Student: The target is a DUF5615 domain-containing protein from Hymenobacteraceae, possibly a single domain of it: MKVICDVHIPLRLVTYFNKQGVHAEHVNNLPDKYFTTDKVISEYADKNDLVVITKDIDFRNSYYIKNSPKKLIRICLGNLSTTEIITIINTHILFLIDIYQKFISFYIEVEREKILVLSS

The starting binder is an antibody Fv, numbered sequentially along each chain: VH: QVQLVQSGAEVKKPGASVKVSCKASGYTFTDHWIHWVRQAPGQGLEWIGEFYPDDGETNYNEKFKSKATMTVDTSTNTAYMELSSLRSEDTAVYYCASAVKLPGGKIFTYWGQGTLVTVSS VL: DIQMTQSPSSLSASVGDRVTITCSASSSISRVYWYQQKPGKAPKLLIYDTSNLQSGVPSRFSGSGSGTDYTFTISSLQPEDIATYYCQQSSPDTVTFGQGTKVEIK

Backbone model:
Amino acid sequence: MKVICDVHIPLRLVTYFNKQGVHAEHVNNLPDKYFTTDKVISEYADKNDLVVITKDIDFRNSYYIKNSPKKLIRICLGNLSTTEIITIINTHILFLIDIYQKFISFYIEVEREKILVLSS
Amino acid sequence: QVQLVQSGAEVKKPGASVKVSCKASGYTFTDHWIHWVRQAPGQGLEWIGEFYPDDGETNYNEKFKSKATMTVDTSTNTAYMELSSLRSEDTAVYYCASAVKLPGGKIFTYWGQGTLVTVSS
Amino acid sequence: DIQMTQSPSSLSASVGDRVTITCSASSSISRVYWYQQKPGKAPKLLIYDTSNLQSGVPSRFSGSGSGTDYTFTISSLQPEDIATYYCQQSSPDTVTFGQGTKVEIK
Repeated sequence: MKVICDVHIPLRLVTYFNKQGVHAEHVNNLPDKYFTTDKVISEYADKNDLVVITKDIDFRNSYYIKNSPKKLIRICLGNLSTTEIITIINTHILFLIDIYQKFISFYIEVEREKILVLSS
Repeated sequence: QVQLVQSGAEVKKPGASVKVSCKASGYTFTDHWIHWVRQAPGQGLEWIGEFYPDDGETNYNEKFKSKATMTVDTSTNTAYMELSSLRSEDTAVYYCASAVKLPGGKIFTYWGQGTLVTVSS
Repeated sequence: DIQMTQSPSSLSASVGDRVTITCSASSSISRVYWYQQKPGKAPKLLIYDTSNLQSGVPSRFSGSGSGTDYTFTISSLQPEDIATYYCQQSSPDTVTFGQGTKVEIK
């Protein structure tokens, strides 16, 4: 699985993904860094088969309206610590990898008690 | 292809220390967790801890924090585990293990052959 | 920490019998891994992510379960299946094994 994390995603989660064998990039690795627009992030992700990891509802709206990004995970965990977020992601990591391998397009929400596949 | 080759058997007296090695080949050593697991004679498997060679991150089983010290040498693709203040109950086979071909980092797909450490007076 | 309890501790069965081993976690977990260990050998991964067979593992082996209760099954016991079997769970910073189940032929 390959992912790109937007500016609001903790760098510790990017490190966690890489240590699980998931290729993980952060938007700050792009030329415009934290100024990179949602459109540019989505286009880059689609071109390179990356899942966009975000907290931002605007990516969900773009997924449904513009069919981009094709692969989207939205973290809906509110004020949890980075450690708590990593624990919840770790619970579902193998499932997320399986979805990535099986589908060319999907939208997933990660909640405290469950993971929701809302489109695939 | 992927191999984990461990150092030979050791016989030690109580109070001594021992350093077990695990040489990895067939994969990028720095990109994967290396784990240590012990098995006392006739007993089950116990996880000792894990080491990430690229940045030195470690997680220890609390039971072994004062007993075991994990290190690596990335120039030789070799992991080490040192056991201190040996007691007779430290007599066990010690394994290294890795999840090289499976994601998740804690799936033990490859195992070393084991190193018997015997502690006797 | 999460404790893993296997049942039974040992069993003896005939060739062709269905063998079932259970693994119970002290609190809810996401997945279990199953290992086979023959005397004098390192453990061998049979089942990952609760129910997925590792490459080269015979289809007579299966796994299932969720929450706190997990099951490993050998549908038709063969002579080469004499071994000790271990369940394993993991969290982001910890690994726990069950105590093992020794399987023998009558």

Where is the site?

Tutor: It is largely helical. Target Lys19 lies against heavy Trp33 and Tyr52 and forms salt bridges with heavy Asp55 and Glu57. Heavy Pro103 rests on target Ile97, while the light chain meets target Asn90, Thr91 and Leu94. All structures and effects here are computed, by comparing predicted interfaces, and none is measured.

Student: What happens with heavy E57D and light Q54E?

Tutor: The candidate is expected to be a stronger binder and becomes the incumbent. In heavy CDR-H2, the shorter Asp57 keeps the salt bridge to target Lys19, and heavy Pro103 gains contact with target Gly21. Light position 54 has no lasting contact either way. A shorter acid may seat the loop better, but neither mutation is tested alone.

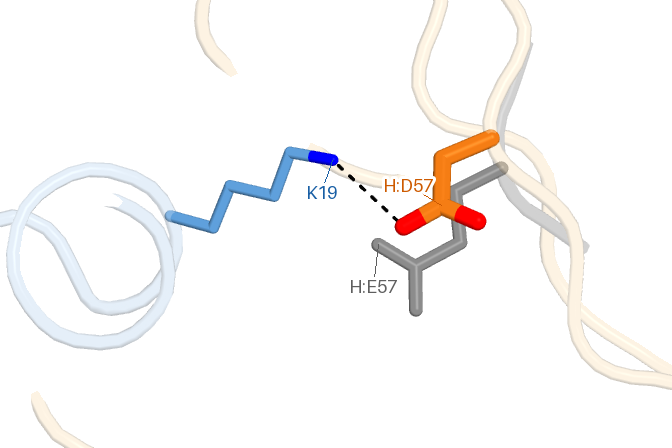
Heavy E57D beside target Lys19, with the old side chain gray, the new one orange and target residues blue. Throughout, dashed lines are the polar contacts of just the one model drawn; the text counts only contacts that most of the models share.

Student: How about heavy G104P with light D49N/S91I?

Tutor: Predicted binding is far weaker, and the model cannot place the antibody reliably. In the incumbent, heavy Gly104 of CDR-H3 hydrogen-bonds to target Gln20, backbone to backbone. Light Asp49 lies against target Leu94, and light Ser91 grazes target Asn90. Proline lacks a backbone NH and restricts the loop, which could disrupt that bond, though the light mutations may also contribute.

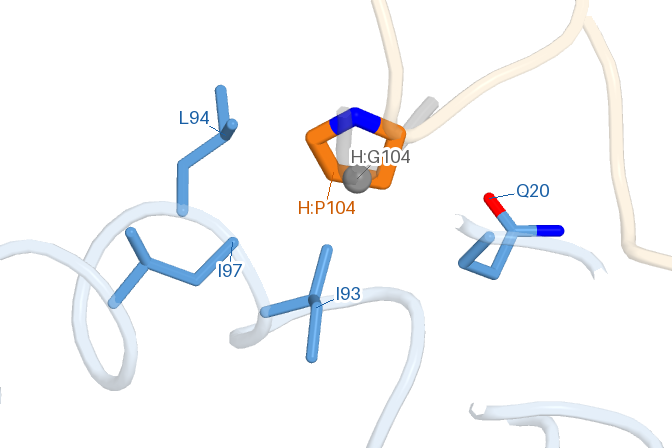
Heavy G104P with target Gln20, Ile93, Leu94 and Ile97.

Student: And light R31F/D49L?

Tutor: This is a much poorer predicted binder, with no dependable pose. Both original residues touch target Leu94, so hydrophobic replacements might seem suitable. However, light Arg31 in CDR-L1 also hydrogen-bonds to the backbone of target Asn90 and Thr91, which a phenylalanine side chain cannot do.

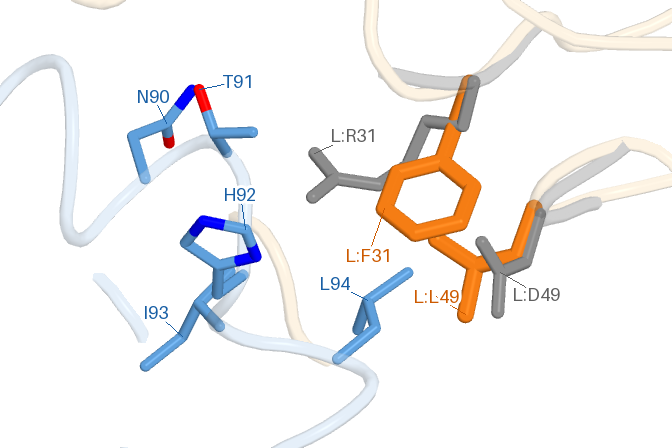
Light R31F/D49L laid onto the earlier pose, near target Asn90, Thr91 and Leu94.

Student: What does heavy P103H/G104I with light Y33M do?

Tutor: Predicted binding is about the same, so the incumbent stays. Heavy Ile104 trades glycine's backbone bond for packing against target Gln20, Ile93, Leu94 and Ile97, a mostly hydrophobic patch. Heavy His103 only brushes target Gln20 and Gly21, light position 33 loses its faint touch on target Leu94, and heavy Trp33 loses a hydrogen bond to the target Lys19 backbone. Gains and losses may cancel.

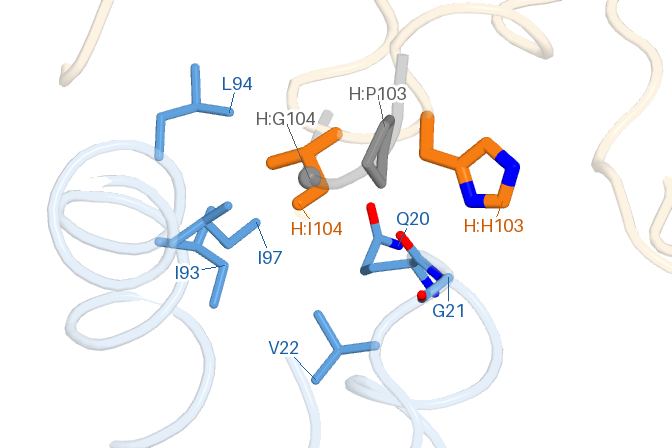
Heavy P103H/G104I with target Gln20, Gly21, Ile93, Leu94 and Ile97.

Student: What about heavy L102N/P103N/K106S?

Tutor: It is more likely to bind, by the model, and takes over as incumbent. Where proline rested on target Gly21, heavy Asn103 hydrogen-bonds to the backbones of target Gly21 and Met1 and lies against target Ile97. Replacing proline frees a backbone NH and adds a polar side chain, which plausibly suits these loop residues. Heavy Asn102 comes within light touch of target Gln20 and Gly21, while heavy position 106 loses its slight contact.

The pose also shifts. Heavy Lys101 meets target Gln20 and light Pro92 reaches target Leu94, while light Ser30 releases target Thr91 and light Arg31 loses its bond to target Asn90. The credit belongs to the mutations together.

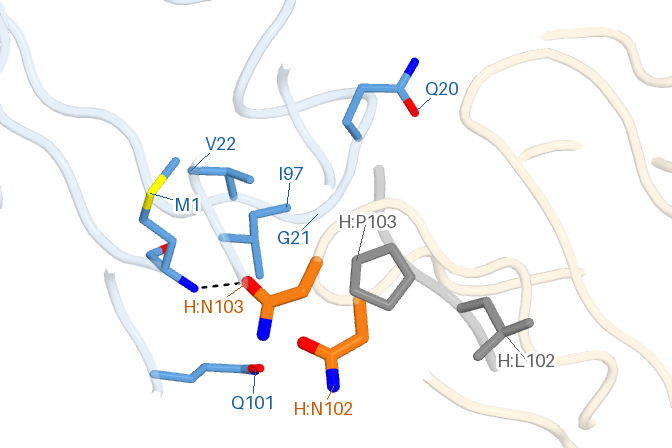
Heavy L102N/P103N with target Met1, Gln20, Gly21 and Ile97.

Student: How does heavy D57N/N103Y/G104A fare?

Tutor: Expect a far weaker binder, for which no trustworthy pose emerges. Heavy Asn57 lacks the charge that pairs with target Lys19. Tyrosine and alanine may also crowd the stretch of CDR-H3 that bonds to target Met1, Gln20 and Gly21.

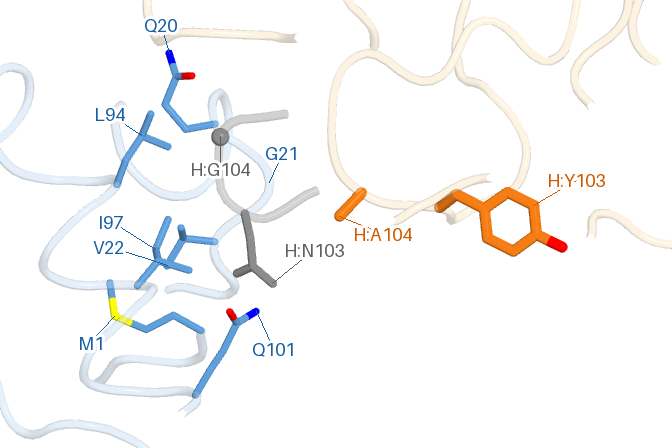
Heavy N103Y/G104A laid onto the earlier pose, near target Met1, Gln20, Gly21 and Ile97.

Student: And heavy F108I with light I29V?

Tutor: This is a better predicted binder, and both mutations are carried forward. Neither position, in CDR-H3 and CDR-L1 respectively, holds a contact with the target before or after, and light Pro92 loses its packing against target Asn90. The contacts do not explain the gain. Smaller side chains might let the loops settle differently.

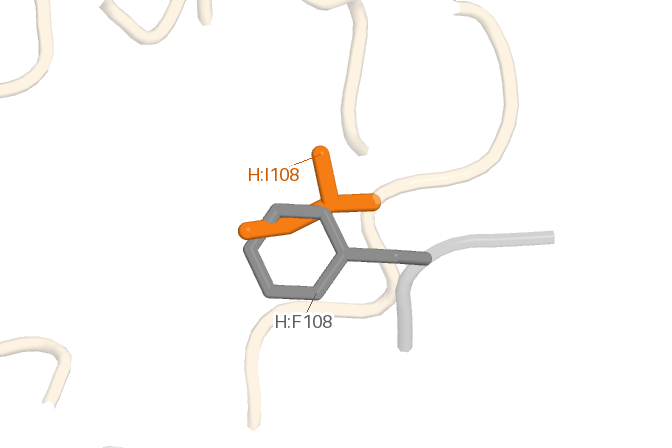
Heavy F108I, with no target residue close enough to be drawn.

Student: What comes of heavy D57V/G104N with light D93Y?

Tutor: By the model, it is much less likely to bind, and its placement is uncertain. Valine cannot form the salt bridge to target Lys19, and heavy Asn104 adds a polar side chain where the loop bonds to target Gln20, next to the hydrophobic patch. Light Asp93 in CDR-L3 only skims target Asn90, so the effect of tyrosine there is hard to judge.

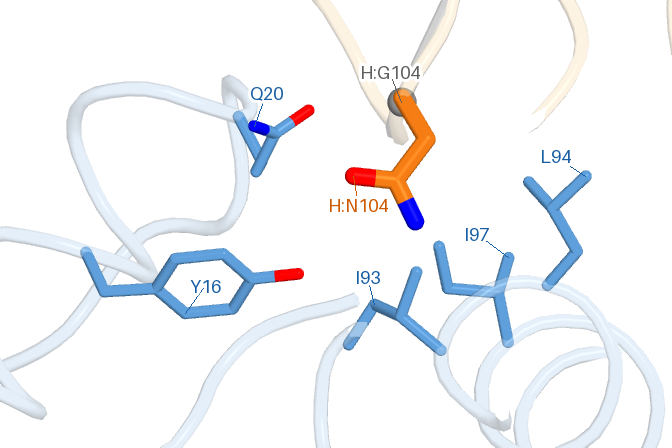
Heavy G104N laid onto the earlier pose, near target Tyr16, Gln20, Ile93, Leu94 and Ile97.

Student: How about heavy W33S with light R31H/P92L?

Tutor: Predicted binding is much weaker, and the antibody docks differently. Heavy Trp33 in CDR-H1 lies along target Lys19 and hydrogen-bonds to its backbone, whereas serine just grazes target Leu11. Light position 92 moves from target Ile93 and Leu94 to Tyr16 and Ile86, and the faint contact of light position 31 moves from target Leu94 to Gly21. Losing the indole may remove an anchor for the original pose.

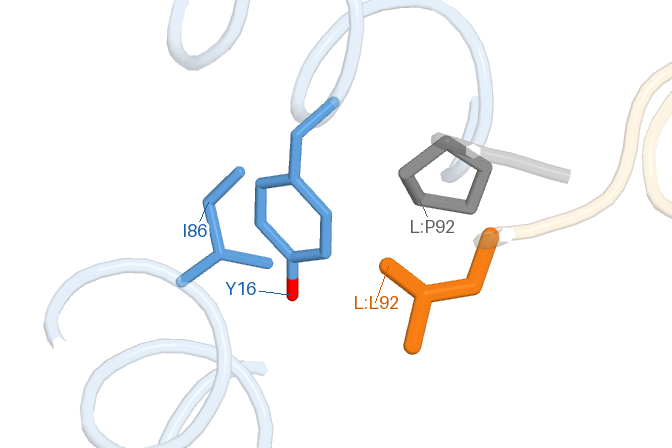
Light P92L with target Tyr16 and Ile86, the old binder laid onto the new pose.

Student: What about heavy D57N/N102I/N103T?

Tutor: The candidate is a far poorer predicted binder, and the model settles on no pose. The charge facing target Lys19 is gone. Isoleucine and threonine both branch near the backbone, which might distort the loop where heavy Asn103 bonds to target Met1, Gln20 and Gly21.

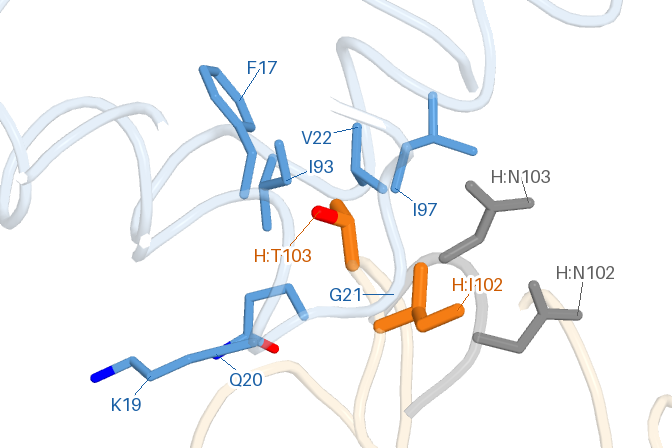
Heavy N102I/N103T laid onto the earlier pose, near target Gln20, Gly21 and Ile97.

Student: And heavy W33Y/Y52F/G104R?

Tutor: It is expected to be a much weaker binder, with no credible pose. The residues flanking target Lys19 stay aromatic, but heavy position 33 loses the indole and heavy position 52 its hydroxyl. Heavy Arg104 also puts a long, charged side chain near target Gln20 and Leu94, so aromatic swaps cannot be judged separately.

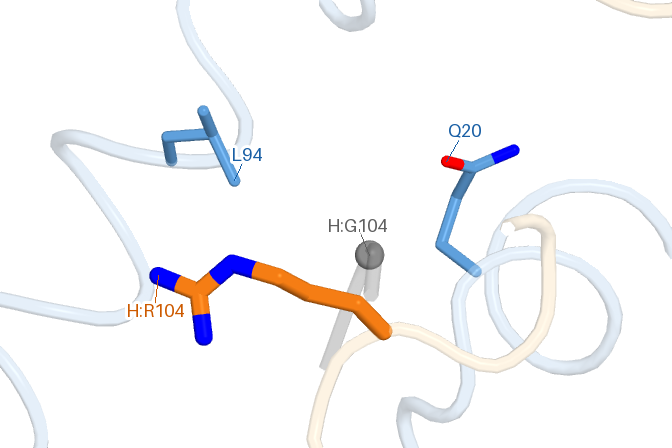
Heavy G104R with target Gln20 and Leu94.

Student: What does heavy G104L with light P92Q give?

Tutor: A far poorer predicted binder, which cannot be placed with confidence. Light Pro92 in CDR-L3 covers target Ile93 and Leu94, and glutamine is more polar and flexible. Heavy Leu104 may disturb the bond to target Gln20, but isoleucine is tolerated there in an earlier loop sequence, so bulk alone is an insufficient explanation.

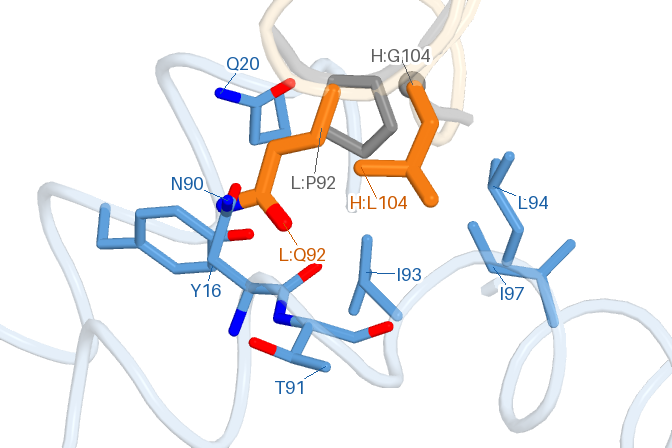
Heavy G104L and light P92Q laid onto the earlier pose, near target Gln20, Ile93, Leu94 and Ile97.

Student: How does heavy D57N/N102R/G104V do?

Tutor: Predicted binding is far weaker, with no reliable arrangement of the complex. Removing the acid and adding arginine makes the binder more positive, which may be unfavorable near target Lys19. The CDR-H3 mutations also alter residues that meet target Gln20 and Gly21.

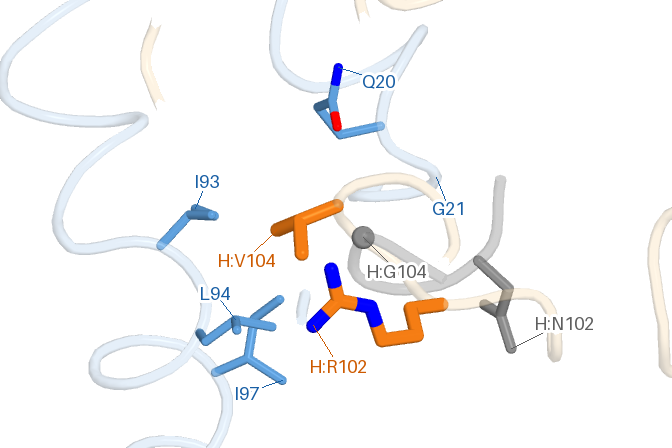
Heavy N102R/G104V with target Gln20, Gly21, Ile93, Leu94 and Ile97.

Student: And heavy N103E with light D93E?

Tutor: The model rates it less likely to bind. Yet heavy Glu103 keeps asparagine's contacts and adds a hydrogen bond to target Gln101, while light Glu93 turns a faint touch on target Asn90 into a hydrogen bond. The contacts leave the decline unexplained, although partly burying a charge near target Ile97 could be costly.

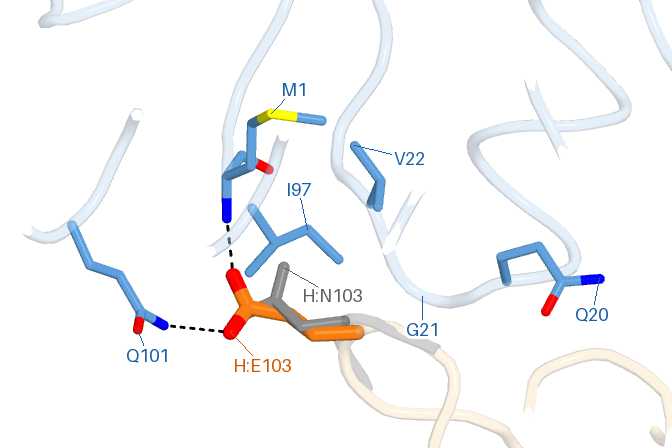
Heavy N103E with target Met1, Gln20, Gly21, Ile97 and Gln101.

Student: What about heavy W33F/D57T/N102V?

Tutor: This one is much less likely to bind, by the model, and its pose is unresolved. Phenylalanine cannot donate tryptophan's hydrogen bond and threonine cannot make a salt bridge, so the hold on target Lys19 probably suffers. Heavy Val102 replaces a residue only lightly touching target Gln20 and Gly21.

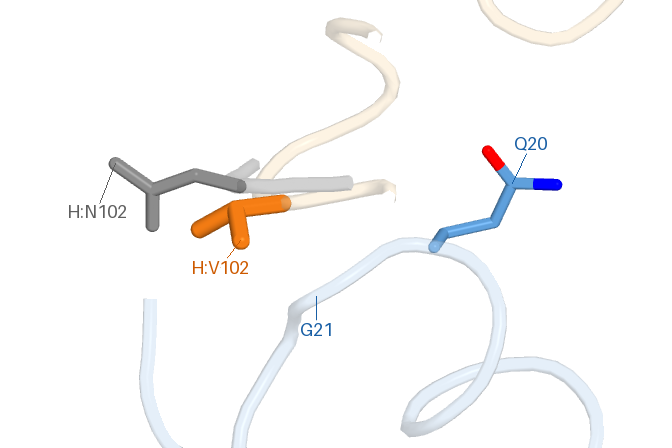
Heavy N102V laid onto the earlier pose, near target Gln20 and Gly21.

Student: Which design is best overall?

Tutor: The incumbent, carrying heavy E57D/L102N/P103N/K106S/F108I and light I29V/Q54E. It is a far better predicted binder than the start, though its modelled interface is only moderately confident.

Its sequence is: VH: QVQLVQSGAEVKKPGASVKVSCKASGYTFTDHWIHWVRQAPGQGLEWIGEFYPDDGDTNYNEKFKSKATMTVDTSTNTAYMELSSLRSEDTAVYYCASAVKNNGGSIITYWGQGTLVTVSS VL: DIQMTQSPSSLSASVGDRVTITCSASSSVSRVYWYQQKPGKAPKLLIYDTSNLESGVPSRFSGSGSGTDYTFTISSLQPEDIATYYCQQSSPDTVTFGQGTKVEIK

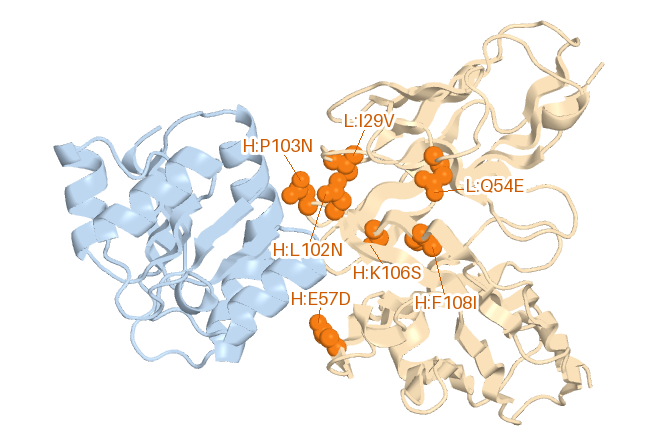
The whole final complex, with the target pale blue, the binder pale orange and side chains that differ from the start as orange spheres.

Student: What does this target want from a binder?

Tutor: The predictions favor surrounding target Lys19 with aromatics and acids: heavy Trp33, Tyr52, Asp55 and Asp57. They favor a CDR-H3 that pairs with the backbone of target Met1, Gln20 and Gly21, using a small, neutral, polar residue at heavy 103 and glycine at heavy 104, with heavy Lys101 alongside. The hydrophobic patch takes compact cover, from light Pro92 over target Ile93 and Leu94 and from heavy Asn103 over target Ile97.

They argue against neutralizing heavy Asp57, replacing heavy Trp33 or light Pro92, and most changes to heavy Gly104, where only the isoleucine candidate holds level. Each of these comes with other mutations, so individual blame is uncertain. Extra hydrogen bonds alone do not ensure stronger predicted binding.